# Minibinder variants against PTS sugar transporter subunit IIB

The starting design is a 69-residue, three-helix minibinder that lays its first helix across the target, PTS sugar transporter subunit IIB.

Target sequence: MKKLLVMCGSGIATSTVVMGKVKAWVAENGYTDKVQLFQSKIAEEINHIDDYDVVISTTVVPDSVKDKVIMGLPLLTGIGTEQLWEEVKKEIEA

Starting binder sequence: SNEAAFVAKMVALVALDTIGGFNGKKPADFTDKDIDETIDLIKKEFKKYVNASDETIRKAILRARREFF

The two are predicted to dock like this:
């Protein structure tokens, strides 16, 4: 079971939109029974990012954790989503 | 174009959320200094998505705040 976190900054509005798109993609690609989804704030998770297998952020993160986080902006804009999903798939299947 | 304006608005939304989390306040309560920090963040982190004057970036921020907060 892989753990996927969708992480936001100050509120949950953007992460709720992103979570809805992640849920749909997980179901469409056959990952529903392989991935557990979490939604939380960066303040609560900044010291626990390594506890998750995949982290998607709707907020800019400190440089120290940028290599551990997939930026979720493409899911808000609709631009560059294929590359985002390729990265997510690679992390799920790693 | 509509696409560029939409992208700028989504970038502004992410930036507002980021600064709000950082400063412990809601975007609706942002001062001019918080908005200036938001502009600086966009220019630092999102320059490949938004290549515009500070005034244009500020307008996108205020629009995103009005619509989402």

Nothing here is measured: all structures and effects on binding are computed predictions.

On the binder's first helix, Asp17 hydrogen-bonds to the backbone of the target's Gly9, Ser10 and Gly11 loop, and Thr18 to target Thr59 and Val60. Binder Phe6, Met10, Val11 and Tyr49 cover a patch formed by target Leu73, Leu76 and Thr77, while binder Leu41, Glu45 and Phe46 gather around target Val60.

All mutations are in the binder. Each design is made from, and compared with, the best one so far, called the current lead.

## Tyrosine in place of Val7

Val7, on the first helix, only grazes target Ile79. Going by predicted binding, would I regret ordering tyrosine here?

Result: Not really; predicted binding is about the same, and the starting design stays the lead. Tyr7 rests against target Thr77 and Ile79, and binder Val14 meets target Thr59, but binder Val11 and Tyr49 lose their packing with target Leu73. The gains and losses may cancel.

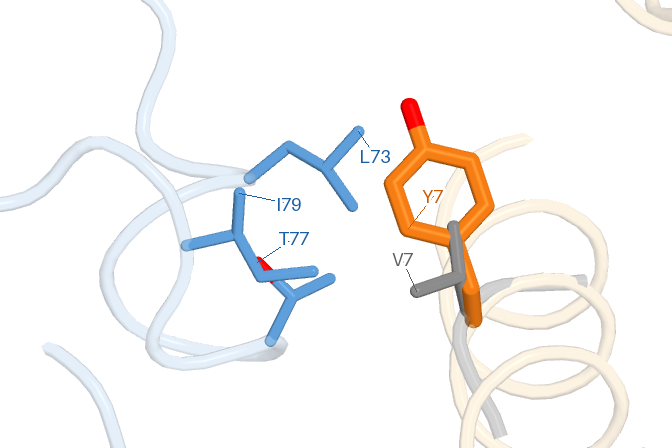
Tyrosine (orange) in place of Val7 (gray), with target Leu73, Thr77 and Ile79 in blue. These views use one predicted model apiece and draw its polar contacts as dashes; the discussion ignores those that don't recur across predictions.

## Arginine in place of Leu13

Leu13, on the first helix, lies against target Thr14. Does arginine here enhance predicted binding?

Result: Yes, it enhances predicted binding, and this design becomes the current lead. Arg13 keeps the contact with target Thr14, adds a hydrogen bond to it and reaches target Leu76. Its long stem probably serves as leucine does, while its charged tip adds a polar interaction.

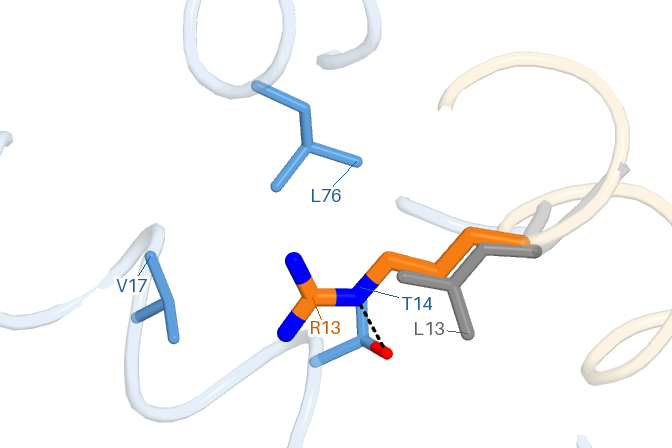
Arginine in place of Leu13, with target Thr14, Val17 and Leu76.

## Glutamate in place of Tyr49

Tyr49, in the loop after the second helix, leans on target Leu73. What does glutamate here do to modelled binding strength?

Result: Modelled binding strength falls sharply, and the lead stands. The variant cannot be placed reliably on the target, so there are no contacts to explain the drop.

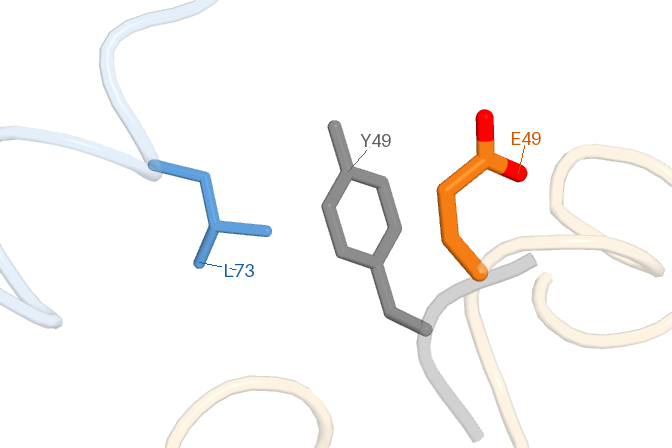
Glutamate in place of Tyr49, overlaid on the earlier design's pose beside target Leu73.

## Methionine in place of Glu45

Glu45, on the second helix, touches target Val60 and forms a salt bridge with target Lys66, though it lies near the like-charged target Asp63. With methionine here, would the binder be expected to hold on more firmly?

Result: No, it is expected to hold far less firmly, and Glu45 stays. No dependable binding arrangement emerges. Uncharged methionine cannot form the salt bridge, which may matter more than relief from the nearby repulsion.

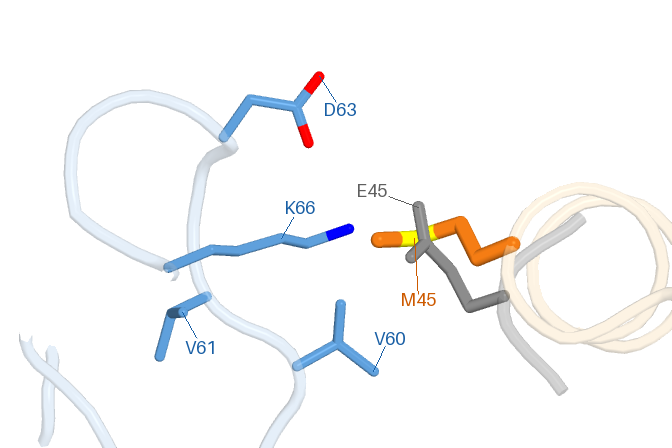
Methionine in place of Glu45, overlaid on the earlier design's pose with target Val60, Asp63 and Lys66.

## Leucine in place of Phe6 and aspartate in place of Arg13

On the first helix, Phe6 covers target Thr77, while Arg13 hydrogen-bonds to target Thr14 and touches target Leu76. Would I regret ordering leucine at 6 with aspartate at 13?

Result: Probably; predicted binding gets far worse, and neither mutation is kept. The binder's position becomes uncertain. Shortening residue 13 and reversing its charge is a plausible cause, but cannot be separated from the loss of the ring at 6.

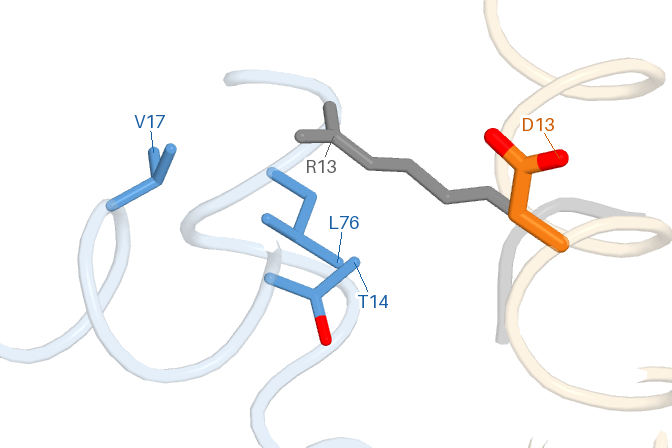
Aspartate in place of Arg13, with target Thr14, Val17 and Leu76.

## Asparagine in place of Val14

Val14, on the first helix, lightly brushes target Thr58, Thr59, Met71, Leu73 and Leu76. Does asparagine here enhance computed binding?

Result: No, it greatly reduces computed binding, and Val14 stays. The modelled complex is too uncertain to read. Asparagine's amide probably gives up water in these largely nonpolar surroundings without finding good hydrogen-bond partners.

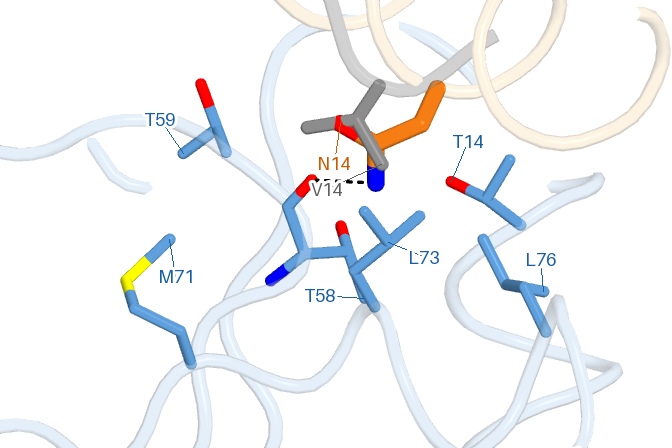
Asparagine in place of Val14, with target Thr58, Thr59, Met71, Leu73 and Leu76.

## Methionine in place of Phe46

Phe46, in the loop after the second helix, spans target Val60 and Leu73. How does methionine here affect predicted binding strength?

Result: Predicted binding strength decreases, so the lead is unchanged. Met46 keeps only the contact with target Val60, and binder Arg13 loses its hydrogen bond to target Thr14. A flexible chain seems to fill this space less well than a flat ring.

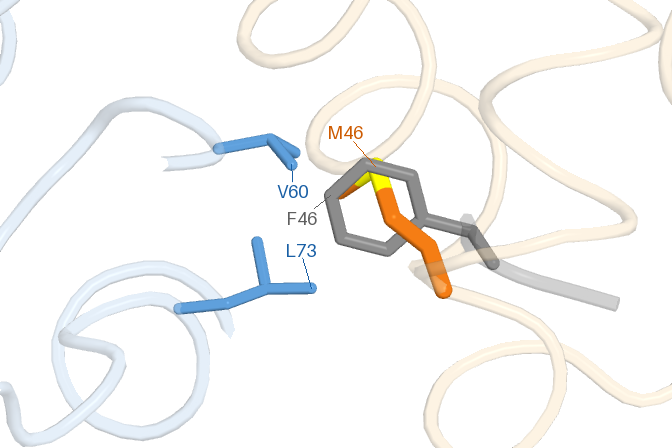
Methionine in place of Phe46, with target Val60 and Leu73.

## Tryptophan in place of Phe22 and leucine in place of Arg65

Phe22, on the first helix, just reaches target Val60, and Arg65, on the third, has no lasting target contact. With tryptophan at 22 and leucine at 65, would the modelled binder hold on more firmly?

Result: Yes, it is predicted to hold more firmly, and both mutations join Arg13 in the current lead. Trp22 still only skims target Val60 and Leu65 stays off the interface, so the contacts do not explain the gain. The binder's own fold may benefit, but neither mutation can be credited alone.

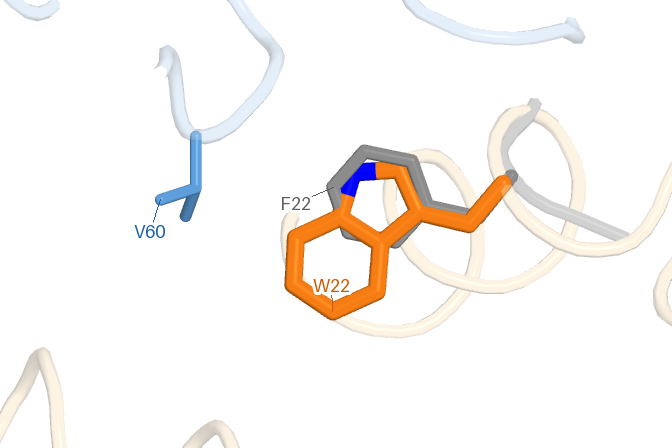
Tryptophan in place of Phe22, with target Val60.

## Tyrosine in place of Arg13

In the current lead, Arg13 rests against target Thr14 without a steady hydrogen bond. Is tyrosine here an order I would regret?

Result: Probably; expected binding gets much worse, and Arg13 stays. Tyr13 touches target Thr14 and even hydrogen-bonds to its backbone. That apparently cannot make up for losing arginine's charge or flexibility.

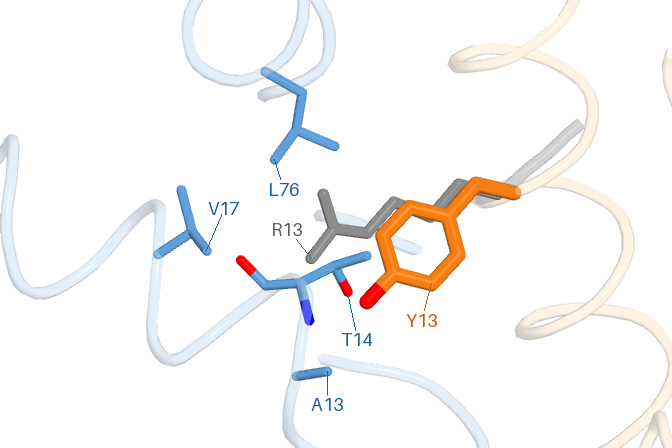
Tyrosine in place of Arg13, with target Ala13, Thr14, Val17 and Leu76.

## Phenylalanine in place of Leu41

Leu41, on the second helix, presses against target Val60. Does phenylalanine here enhance modelled binding?

Result: No, it reduces modelled binding and is not kept. Phe41 still meets target Val60, and binder Glu45 is no longer close to target Asp63. Easing that repulsion ought to help, so the contacts leave the loss unexplained; perhaps the ring crowds its neighbours.

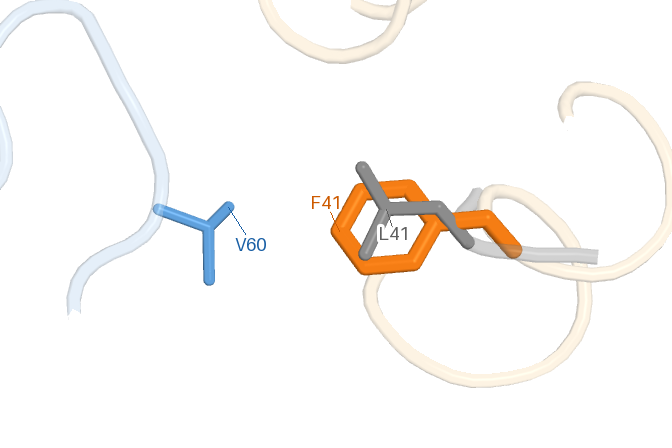
Phenylalanine in place of Leu41, with target Val60.

## Asparagine in place of Val14 and valine in place of Phe46

Val14 sits loosely among target Thr58, Thr59, Met71, Leu73 and Leu76, and Phe46 lies on target Val60 in this lead. What is the computed impact of asparagine at 14 with valine at 46?

Result: Computed binding strength decreases steeply, and the lead stands. The variant has no trustworthy placement. Asparagine alone is very damaging in an earlier lead and may suffice here, leaving valine's share unknown.

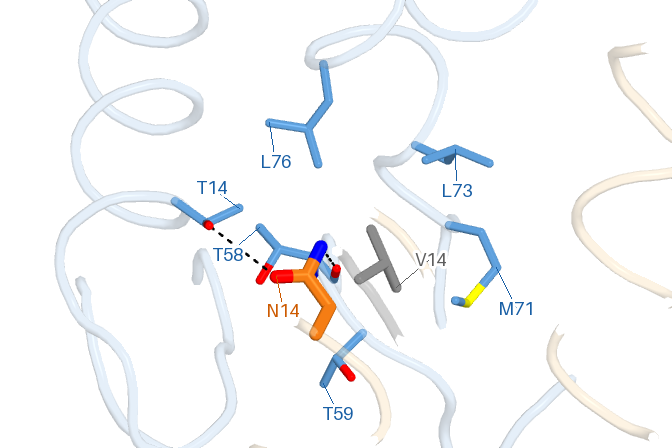
Asparagine in place of Val14, with target Thr58, Thr59, Met71, Leu73 and Leu76.

## Valine in place of Met10 and tyrosine in place of Phe46

Met10, on the first helix, lies across target Leu76 and Thr77, while Phe46 meets target Val60. Would valine at 10 and tyrosine at 46 give a firmer predicted hold?

Result: No, the predicted hold is far weaker, and neither mutation is kept. Both new residues retain those partners, but binder Thr18 loses its hydrogen bond to the backbone of target Val60. Either mutation, or both, may shift how the first helix sits.

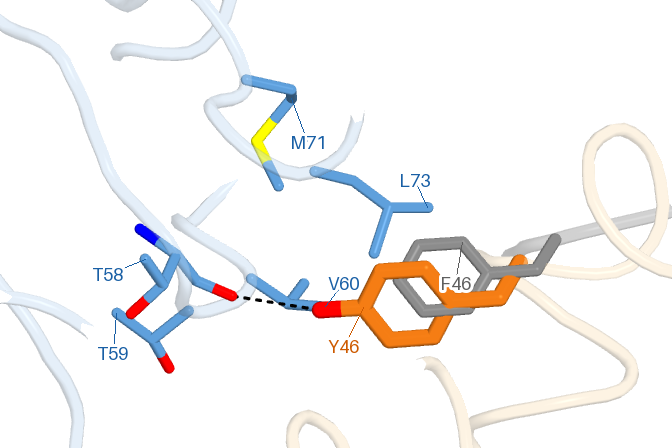
Tyrosine in place of Phe46, with target Thr58, Thr59, Val60, Met71 and Leu73.

## Glutamine in place of Arg13

Arg13 lies against target Thr14. Would I regret ordering glutamine, which is polar but neutral?

Result: Probably; predicted binding gets worse, and the lead stays. Gln13 touches and hydrogen-bonds to target Thr14, while binder Glu3 loses a contact with target Ile79. A hydrogen bond alone therefore seems not to account for arginine's advantage.

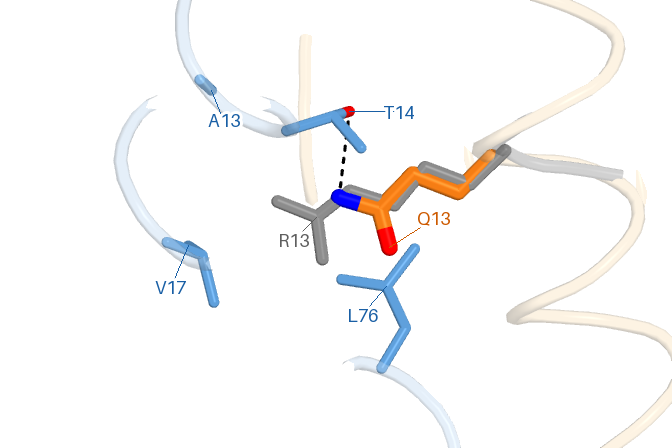
Glutamine in place of Arg13, with target Ala13, Thr14, Val17 and Leu76.

## Methionine in place of Arg13

Methionine puts a long, nonpolar chain where Arg13 meets target Thr14. Does this variant enhance expected binding?

Result: No, it reduces expected binding, and Arg13 remains. Met13 contacts target Thr14 and Leu76, and binder Asp17 gains a backbone hydrogen bond with target Ser10, but binder Glu3 leaves target Ile79. Length and packing without the positive charge appear insufficient.

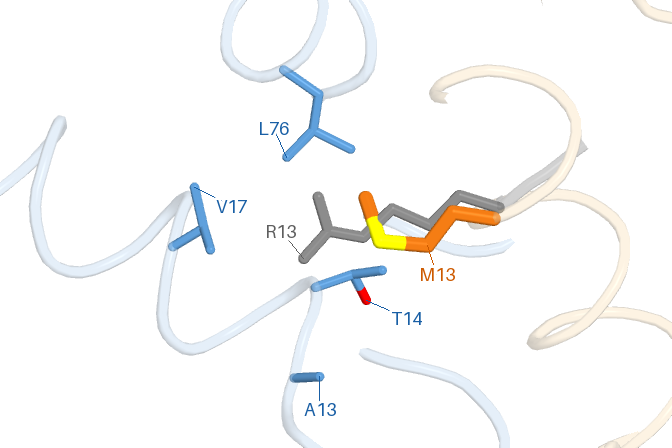
Methionine in place of Arg13, with target Ala13, Thr14, Val17 and Leu76.

## Leucine in place of Tyr49

The binder's loop residue Tyr49 still leans on target Leu73. How does leucine here affect modelled binding strength?

Result: Modelled binding strength is essentially unaffected, and the lead is retained. Leu49 only grazes target Leu73; binder Val14 gains contact with target Thr59, and binder Glu3 loses target Ile79. The aromatic ring seems dispensable in this lead.

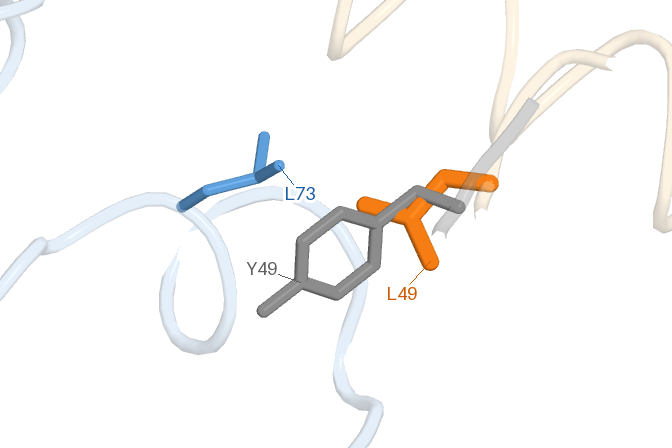
Leucine in place of Tyr49, with target Leu73.

## Glutamate in place of Phe6 and valine in place of Arg13

Phe6 covers target Thr77, and Arg13 touches target Thr14. With glutamate at 6 and valine at 13, would the binder be expected to grip more firmly?

Result: No, the expected grip is weaker, and neither mutation is kept. Glu6 makes no lasting target contact, while Val13 still meets target Thr14. Binder Val7 picks up target Thr77, and binder Glu3 loses target Ile79. The missing ring and the missing positive charge may both contribute.

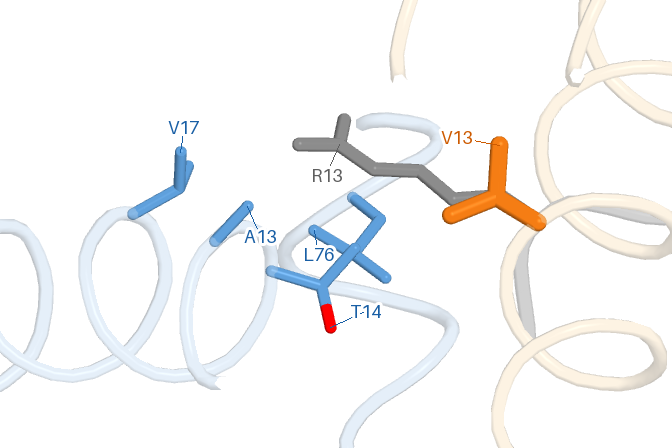
Valine in place of Arg13, with target Ala13, Thr14, Val17 and Leu76.

## Methionine in place of Phe69

Phe69, at the binder's C-terminus, makes only glancing contact with target Thr14. Would I regret ordering methionine here?

Result: Probably; computed binding gets far worse, and Phe69 stays. Met69 has no consistent contact with the target. So small a change at the interface hardly explains the drop; the ring may instead support the binder's own fold.

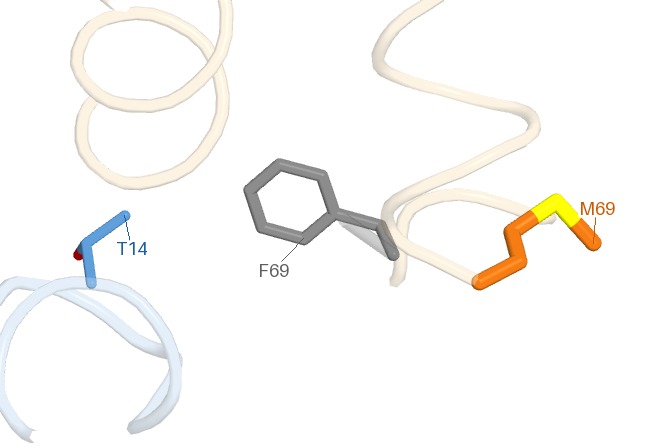
Methionine in place of Phe69, with target Thr14.

## Glutamate in place of Tyr49, alongside Trp22 and Leu65

Tyr49 rests on target Leu73 in the current lead, which carries Trp22 and Leu65. Does glutamate at 49 enhance predicted binding in this setting?

Result: Yes, it greatly enhances predicted binding, and this design becomes the current lead. Glu49 keeps the contact with target Leu73, and binder Asp17 gains a backbone-to-backbone hydrogen bond with target Ser10. That bond also appears in the lower-ranked Met13 design, so it is not a full explanation. The same mutation fares far worse without Trp22 and Leu65, which suggests that its effect depends on one or both of them.

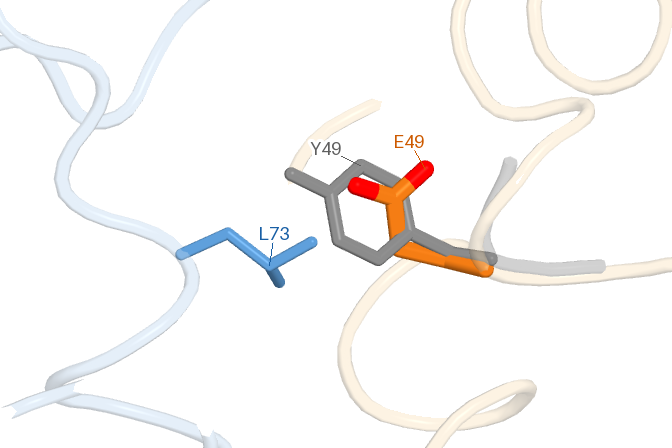
Glutamate in place of Tyr49, with target Leu73.

## Isoleucine in place of Thr18

Thr18, on the first helix, hydrogen-bonds to target Thr59 and to the backbone of target Val60, against which it also rests. What does isoleucine here do to modelled binding strength?

Result: Modelled binding strength decreases sharply, and Thr18 stays. Ile18 touches target Thr59 but makes neither hydrogen bond. Binder Asp17 loses its hold on target Gly9 and bonds to target Thr14, while binder Arg13 loses its own bond to that residue. The threonine hydroxyl probably helps keep the helix aligned.

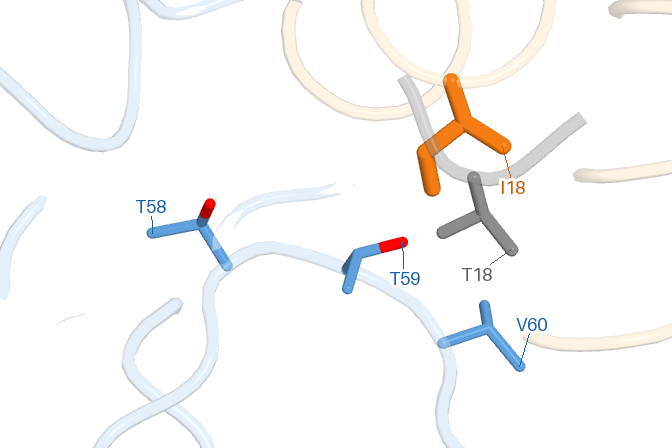
Isoleucine in place of Thr18, with target Thr58, Thr59 and Val60.

## The best-ranked design

The best design carries arginine in place of Leu13, tryptophan in place of Phe22, glutamate in place of Tyr49 and leucine in place of Arg65. Its predicted binding is far better than the starting design's, and its interface is modelled with confidence.

Final binder sequence: SNEAAFVAKMVARVALDTIGGWNGKKPADFTDKDIDETIDLIKKEFKKEVNASDETIRKAILRALREFF

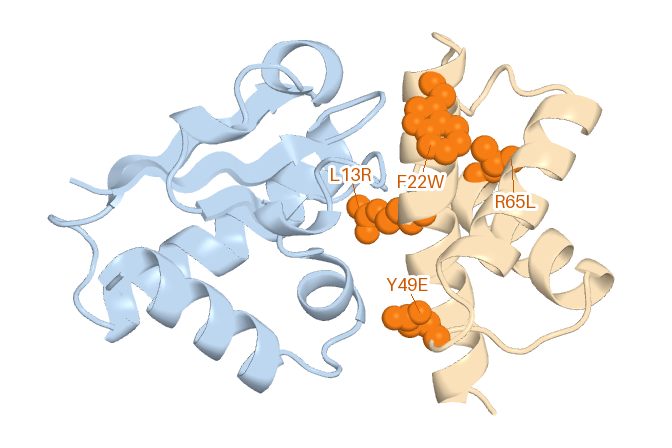
The whole final complex, with the target pale blue, the binder pale orange and the side chains that differ from the start as orange spheres.

## What this target wants from a binder

The predictions favor a polar centre on the binder's first helix. Asp17, which is never varied, bonds to the target loop from Gly9 to Gly11, and Thr18 offers a hydroxyl beside target Thr59 and Val60. Next to target Thr14, binder position 13 does best with arginine, probably for its combination of reach and positive charge.

Around that centre, they favor nonpolar side chains of fitting size: binder Phe6 and Met10 over the target's Leu76 and Thr77 patch, a small valine at 14, and binder Leu41 and Phe46 against target Val60. The evidence for positions 6 and 10 comes only from paired mutations. Binder Glu45 is best kept for its salt bridge to target Lys66, and Phe69 despite its faint contact. Glutamate at 49 is favored only alongside Trp22 and Leu65.

In the binder, the predictions argue against asparagine at 14, isoleucine at 18, phenylalanine at 41, methionine at 45, 46 or 69, and every tested replacement for Arg13.